# Substitutions in a minibinder against CD209 antigen-like protein C

CD209 antigen-like protein C is a rodent member of the C-type lectin family. The site considered here consists mostly of loops around a short helix, with exposed hydrophobic side chains next to a cluster of acidic ones.

Target sequence: MRMHTRLQFLKRVSNVAYSHGQEQAKKEKVYKEMTQLKSQINRLCRPCPWDWTVFQGNCYFFSKFQQNWNDSVNACRKLDAQLVVIKSDDEQSFLQQTSKEKGYAWMGLSDLKHEGRWHWVDGSHLLFSFMKYWNKGEPNNEWEEDCAEFRGDGWNDAPCTIKKYWICKKSAMSCTEK

The starting design was a 67-residue minibinder that met this surface with two helices.

Starting sequence: MTLDLNMPFEDARRWFPRLERLLERDPDATEADYDRGDQLVQDYLVNYKRRRRAARAGDPDARRAAA

Structure prediction before any mutation:
Amino acid sequence: MRMHTRLQFLKRVSNVAYSHGQEQAKKEKVYKEMTQLKSQINRLCRPCPWDWTVFQGNCYFFSKFQQNWNDSVNACRKLDAQLVVIKSDDEQSFLQQTSKEKGYAWMGLSDLKHEGRWHWVDGSHLLFSFMKYWNKGEPNNEWEEDCAEFRGDGWNDAPCTIKKYWICKKSAMSCTEK
Amino acid sequence: MTLDLNMPFEDARRWFPRLERLLERDPDATEADYDRGDQLVQDYLVNYKRRRRAARAGDPDARRAAA
Repeated sequence: MRMHTRLQFLKRVSNVAYSHGQEQAKKEKVYKEMTQLKSQINRLCRPCPWDWTVFQGNCYFFSKFQQNWNDSVNACRKLDAQLVVIKSDDEQSFLQQTSKEKGYAWMGLSDLKHEGRWHWVDGSHLLFSFMKYWNKGEPNNEWEEDCAEFRGDGWNDAPCTIKKYWICKKSAMSCTEK
Repeated sequence: MTLDLNMPFEDARRWFPRLERLLERDPDATEADYDRGDQLVQDYLVNYKRRRRAARAGDPDARRAAA
């Protein structure tokens, strides 16, 4: 009885040592495979989805068809994005130039909440320095509900019910190694 | 530097960038000064839309103000 228990103990000690060595080798193999996979994923990492354009850490989707302003807001939400809100002069320049190639497009700016007062869809303020982006003679639409569009070299307003292209914006995916 | 809510649009379009440059160079400027600028552009645009709507209705005084 005690000799069997002693033999079982020695086998367990030997098996534990063998299992520890095999476990250590598996851990090292998994680590190497994870490191290689991480490197491959980083090389395949895309900051933006296919069909989206990257600019300064954000992704922009230029629609392929036209919708009214409210439907454009909802379409961007369905893509986990927002109808574009402009935060800088550089962003405005990029979007304005690109929109010349794609057609007249809605941005996330309207006076729907308070007639004549312009609000972004994210609740941020229209920066007073952005007054310069209105085209000469704009905003000129006298409807109660007006929305802002990219047109030519700057912004125009139009009735929010008019169908236009639209631009969505969302943050780009962070890739740890590029 | 004083904003006239009835100034012609092209004057207002140049006025606000000048305000920004003044605030950027002012060591005493605060976030509240920038917030007031943002409020002023809204007041201007509201007043501008009202003037243009009145000018379409044929009021000669409103047409001058809407310019």

Each candidate was made from the current lead, initially the starting design, and compared with it. All structures and outcomes described here are computational predictions, and none has been checked by experiment.

## L19F/K49E

In the binder's first helix, L19 rested against target F128. In the second, K49 formed salt bridges with target D111 and D146 and a hydrogen bond to the backbone of W143.

The candidate was inferior by the score and was set aside. F19 still touched F128, but E49 lost both salt bridges and lay close to the acidic target residues D111 and E115. Charge repulsion is the likeliest explanation, although neither substitution was tried alone.

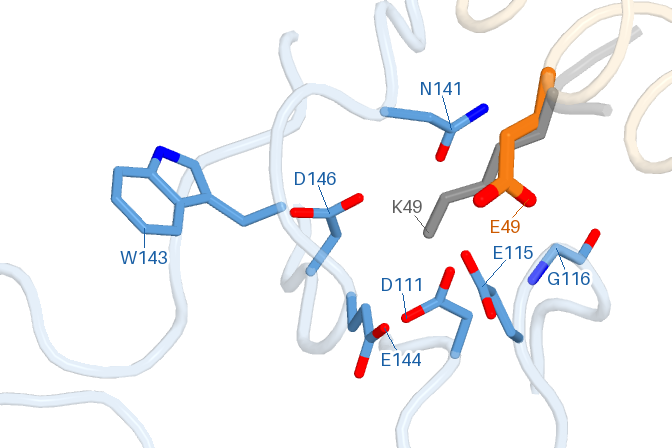
K49E near target D111, E115 and D146, with the old side chain in gray, the new one in orange and target residues in blue. These views use one predicted model apiece and draw its polar contacts as dashes; some don't hold up in repeat predictions, and the text doesn't count them.

## R13A/Q42E

Binder R13, in the first helix, lay against target M131 and K132 and hydrogen-bonded to the K132 backbone. Binder Q42, in the second, touched target R117 and W118 and bonded to the W118 backbone.

This pair scored as far inferior, and no reliable bound arrangement emerged. Alanine lacks arginine's reach, and the glutamate side chain cannot donate a hydrogen bond as glutamine does. Either loss may have mattered.

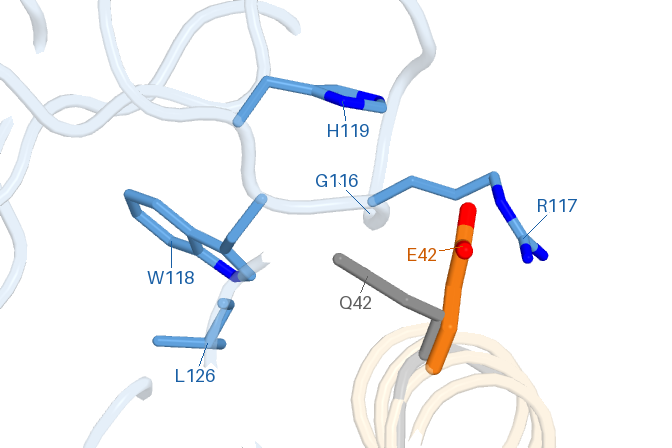
Q42E overlaid on the current lead's pose, beside target R117 and W118.

## F16Q

F16, in the binder's first helix, contacted target F128 and M131.

With glutamine there, the design was far inferior to the current lead, and its placement on the target was uncertain. A polar amide was probably a poor replacement for a ring covering two hydrophobic side chains.

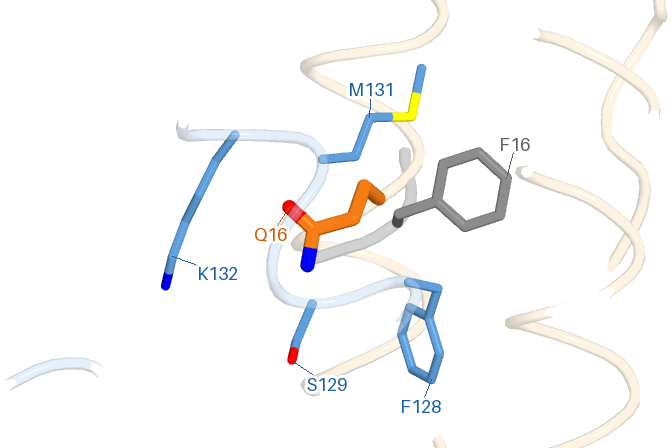
F16Q with target F128, S129, M131 and K132.

## A12M/Q42W

Binder A12, in the first helix, only grazed target M131, while Q42 held its hydrogen bond to the target W118 backbone.

The score placed this candidate as far inferior. No dependable complex was predicted, so crowding by the two larger side chains remains a conjecture.

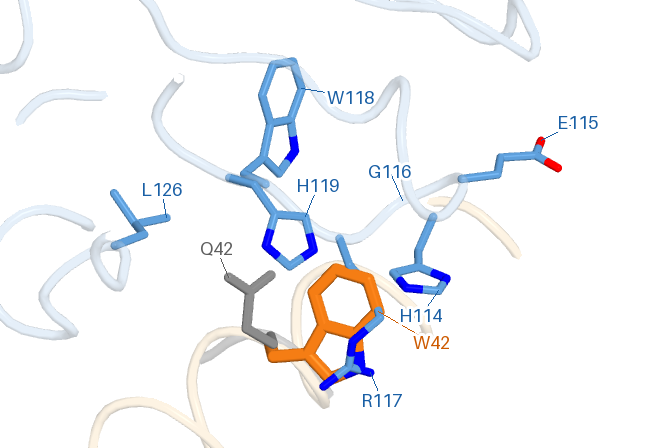
Q42W superimposed on the current lead's pose, near target R117, W118 and H119.

## Q42I/V46D

Binder Q42 and V46 sat one turn apart on the second helix, the former against target R117 and W118, the latter against G116 and R117.

The result was far inferior by the score, with no well-defined binding position. Isoleucine cannot form side-chain hydrogen bonds, and aspartate is costly to shield from water. The nearby positive charge of target R117 apparently did not compensate.

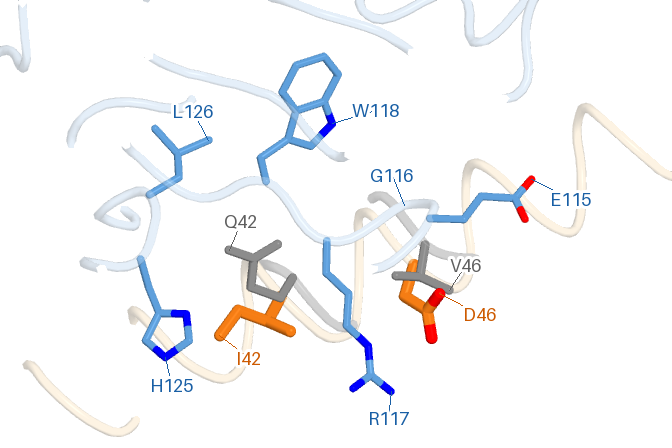
Q42I/V46D beside target G116, R117 and W118.

## E10V

E10, in the binder's first helix, lay against target K136.

Valine proved far inferior, and the binder could not be placed with confidence. That contact alone does little to explain so large an effect. Lost attraction to the lysine or valine's weaker preference for helices may have contributed.

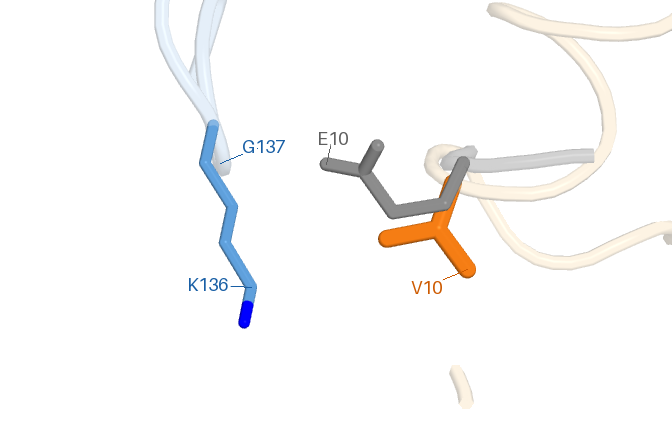
E10V with target K136 and G137.

## R13M/Y48R

Binder R13 contacted target M131 and K132, whereas Y48, in the second helix, only brushed target G137 and P139.

By the score, the pair was inferior. M13 preserved the packing but lost the hydrogen bond to K132, and binder L45 lost contact with target W118. R48 gained hydrogen bonds to target N141 and the P139 backbone, which seemingly did not offset those losses.

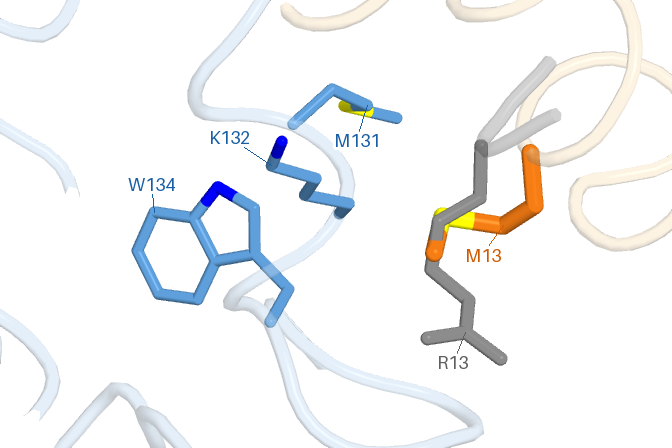
R13M near target M131, K132 and W134.

## D38T/V41L

On the binder's second helix, D38 touched target H125 and L127 and bonded to the F128 backbone. Binder V41 rested on target F128 and M131.

This candidate was inferior to the current lead. T38 kept the backbone bond but no longer reached H125, and L41 added a contact with target L126. Elsewhere, binder R13 lost its bond to target K132, and binder Y44 and L45 parted from target M131 and W118, respectively. The pair may have shifted how the helices sat.

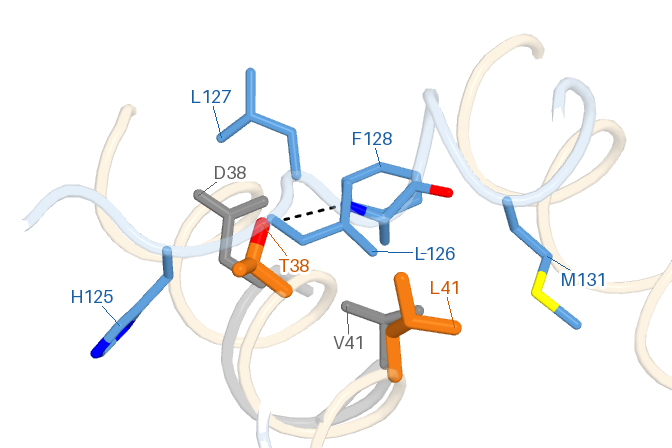
D38T/V41L with target H125, L126, L127, F128 and M131.

## L45E

Binder L45, in the second helix, nestled among target W118, M131 and P139.

Glutamate made the design far inferior by the score and left no trustworthy bound structure. These largely nonpolar neighbours would probably offer a carboxylate little in exchange for its surrounding water.

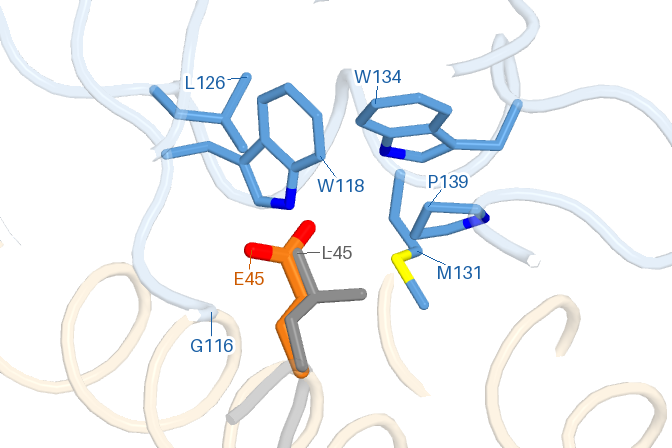
L45E overlaid on the current lead's pose, among target W118, M131 and P139.

## Q42W

Binder Q42, which touched target R117 and W118, was here replaced by tryptophan alone.

The substitution was inferior, though less severely than A12M/Q42W, suggesting that A12M had added to that pair's deficit. W42 kept a bond to the W118 backbone and touched target R117, H119 and H125. However, binder D43 lost its salt bridge to R117 and binder L45 its contact with W118, so the bulky ring may have displaced its neighbours.

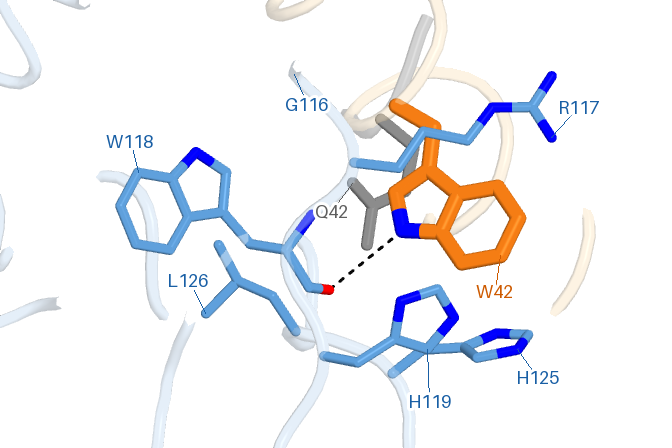
Q42W beside target R117, W118, H119 and H125.

## F9L

F9, in the binder's first helix, lay against target M131, W134, E138 and P139.

Leucine was far superior by the score, and this candidate replaced the starting design as the current lead. L9 touched only target G137 and E138. Binder E20 gained a salt bridge with target K132, while R13 lost its bond to that residue and Y44 left target M131. The contacts do not readily explain the gain, but a smaller side chain may have let the helix settle more comfortably against the loop.

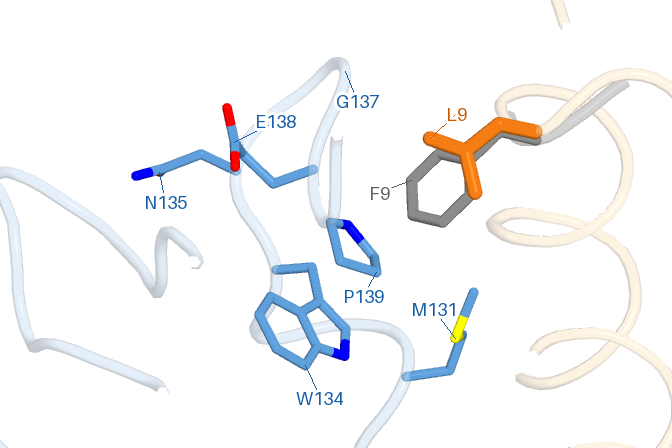
F9L near target M131, W134, G137, E138 and P139.

## Q42L

In the current lead, now carrying F9L, binder Q42 touched target R117 and bonded to the W118 backbone.

Leucine at this position scored as far inferior, without a convincing placement on the target. Since it is close to glutamine in size, loss of the polar amide is a plausible cause. Among the replacements tried here, only tryptophan could donate a side-chain hydrogen bond, and only Q42W alone retained a defined complex.

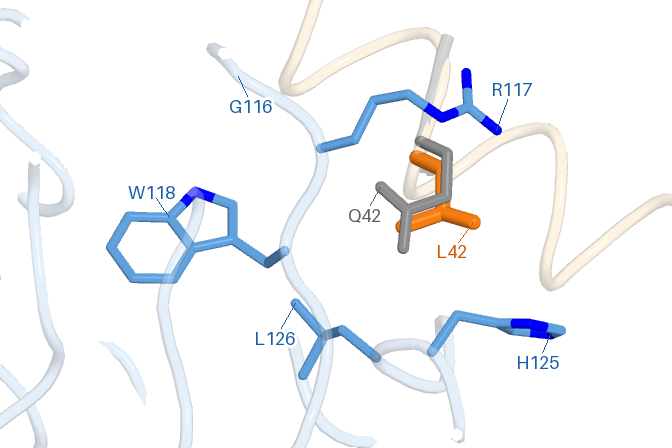
Q42L superimposed on the current lead's pose, beside target R117 and W118.

## E20H/R52E

E20, in the binder's first helix, touched target F128 and S129 and paired with K132. R52, in its second helix, bonded to the backbone of target N140.

Together the substitutions were far inferior. H20 kept the packing but lost the salt bridge, and E52 scarcely reached N140 and N141, although binder R56 picked up a bond to N140. Either lost interaction could be responsible, as could the added negative charge near an acidic loop.

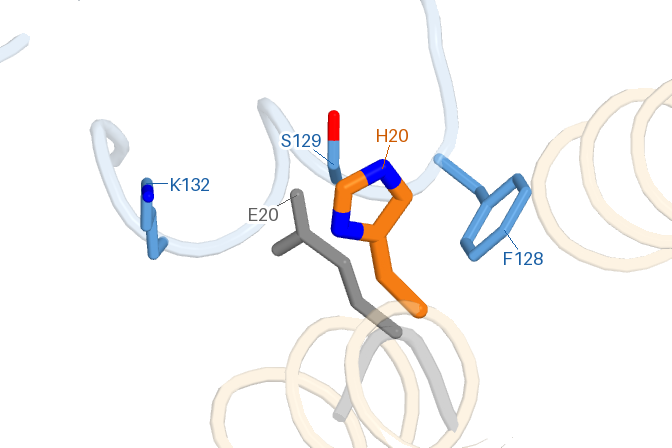
E20H with target F128, S129 and K132.

## F16Y/Y44R

Binder F16 rested on target F128 and M131, while Y44, in the second helix, had no persistent target contact.

The candidate was far inferior by the score, and its binding position was unresolved. A hydroxyl at the hydrophobic patch may have been unfavourable, consistent with F16Q, but an effect of R44 cannot be excluded.

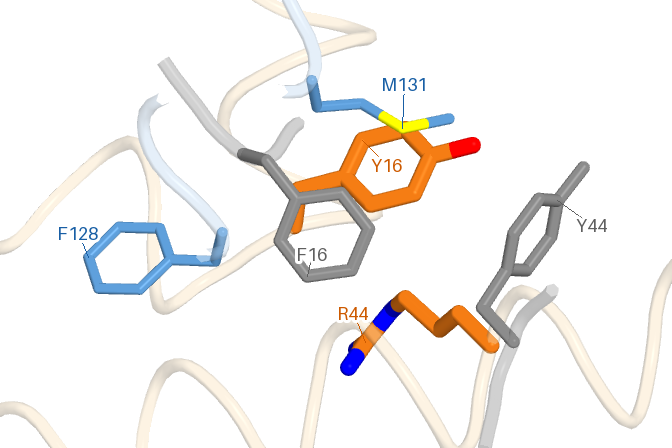
F16Y/Y44R overlaid on the current lead's pose, near target F128 and M131.

## P17A/R56A

P17, in the binder's first helix, made only glancing contact with target K132. R56, in the second, touched target E142 and bonded to the backbones of N141 and E142.

This pair was superior by the score and became the current lead. Neither alanine made lasting contact with the target, but binder R13 gained a hydrogen bond to the target N135 backbone. Replacing proline may have regularized the first helix, although the two contributions were not separated.

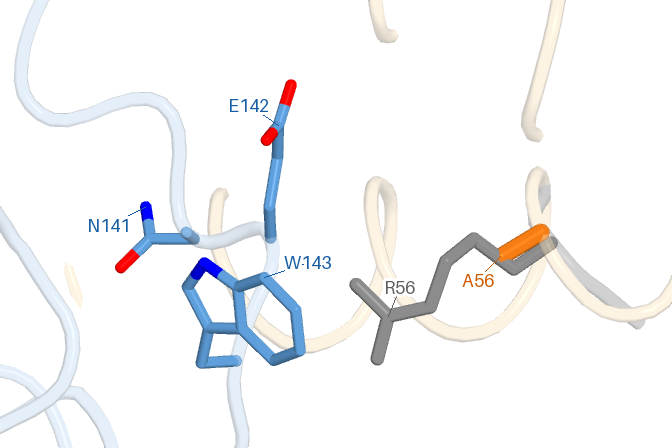
R56A beside target N141, E142 and W143.

## F9L/P17A/R56A

The best design carried these three substitutions. It was far superior to the starting design by the score, and its interface was predicted with confidence.

Final sequence: MTLDLNMPLEDARRWFARLERLLERDPDATEADYDRGDQLVQDYLVNYKRRRRAAAAGDPDARRAAA

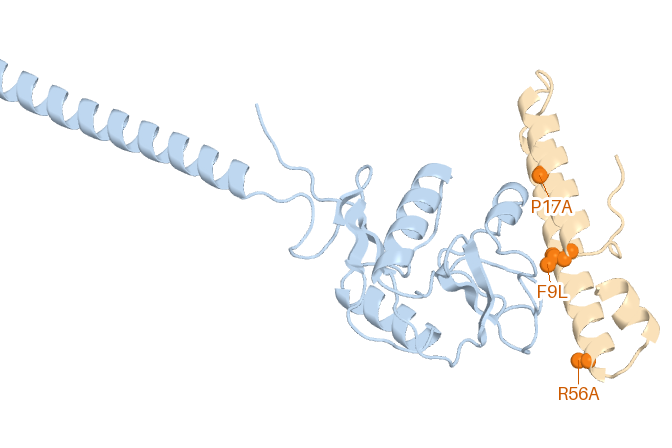
The final complex, with the target in pale blue, the binder in pale orange and the side chains of F9L/P17A/R56A as orange spheres.

## What the target wants from a binder

The predictions favor hydrophobic cover for target F128, supplied by binder F16, L19, L23, Y34 and V41. Binder V41 and L45 extend that cover to target M131, and V46 lies against target G116 and R117. Leucine is preferred to phenylalanine at binder position 9, and alanines at 17 and 56 are favored as a pair.

Around this core, the modelled interface uses hydrogen bonds from binder E10, R13, D38, Q42 and R52 to the target backbone. It also matches charges: binder K49 with target D111 and D146, binder R53 with target E115 and E144, and binder E20 with target K132.

The predictions argue against polar side chains at binder positions 16 and 45, valine at 10, and hydrophobic or bulky replacements for Q42. Less certainly, because the evidence came from paired substitutions, they also disfavor removing R13 or placing acidic residues at 49 and 52.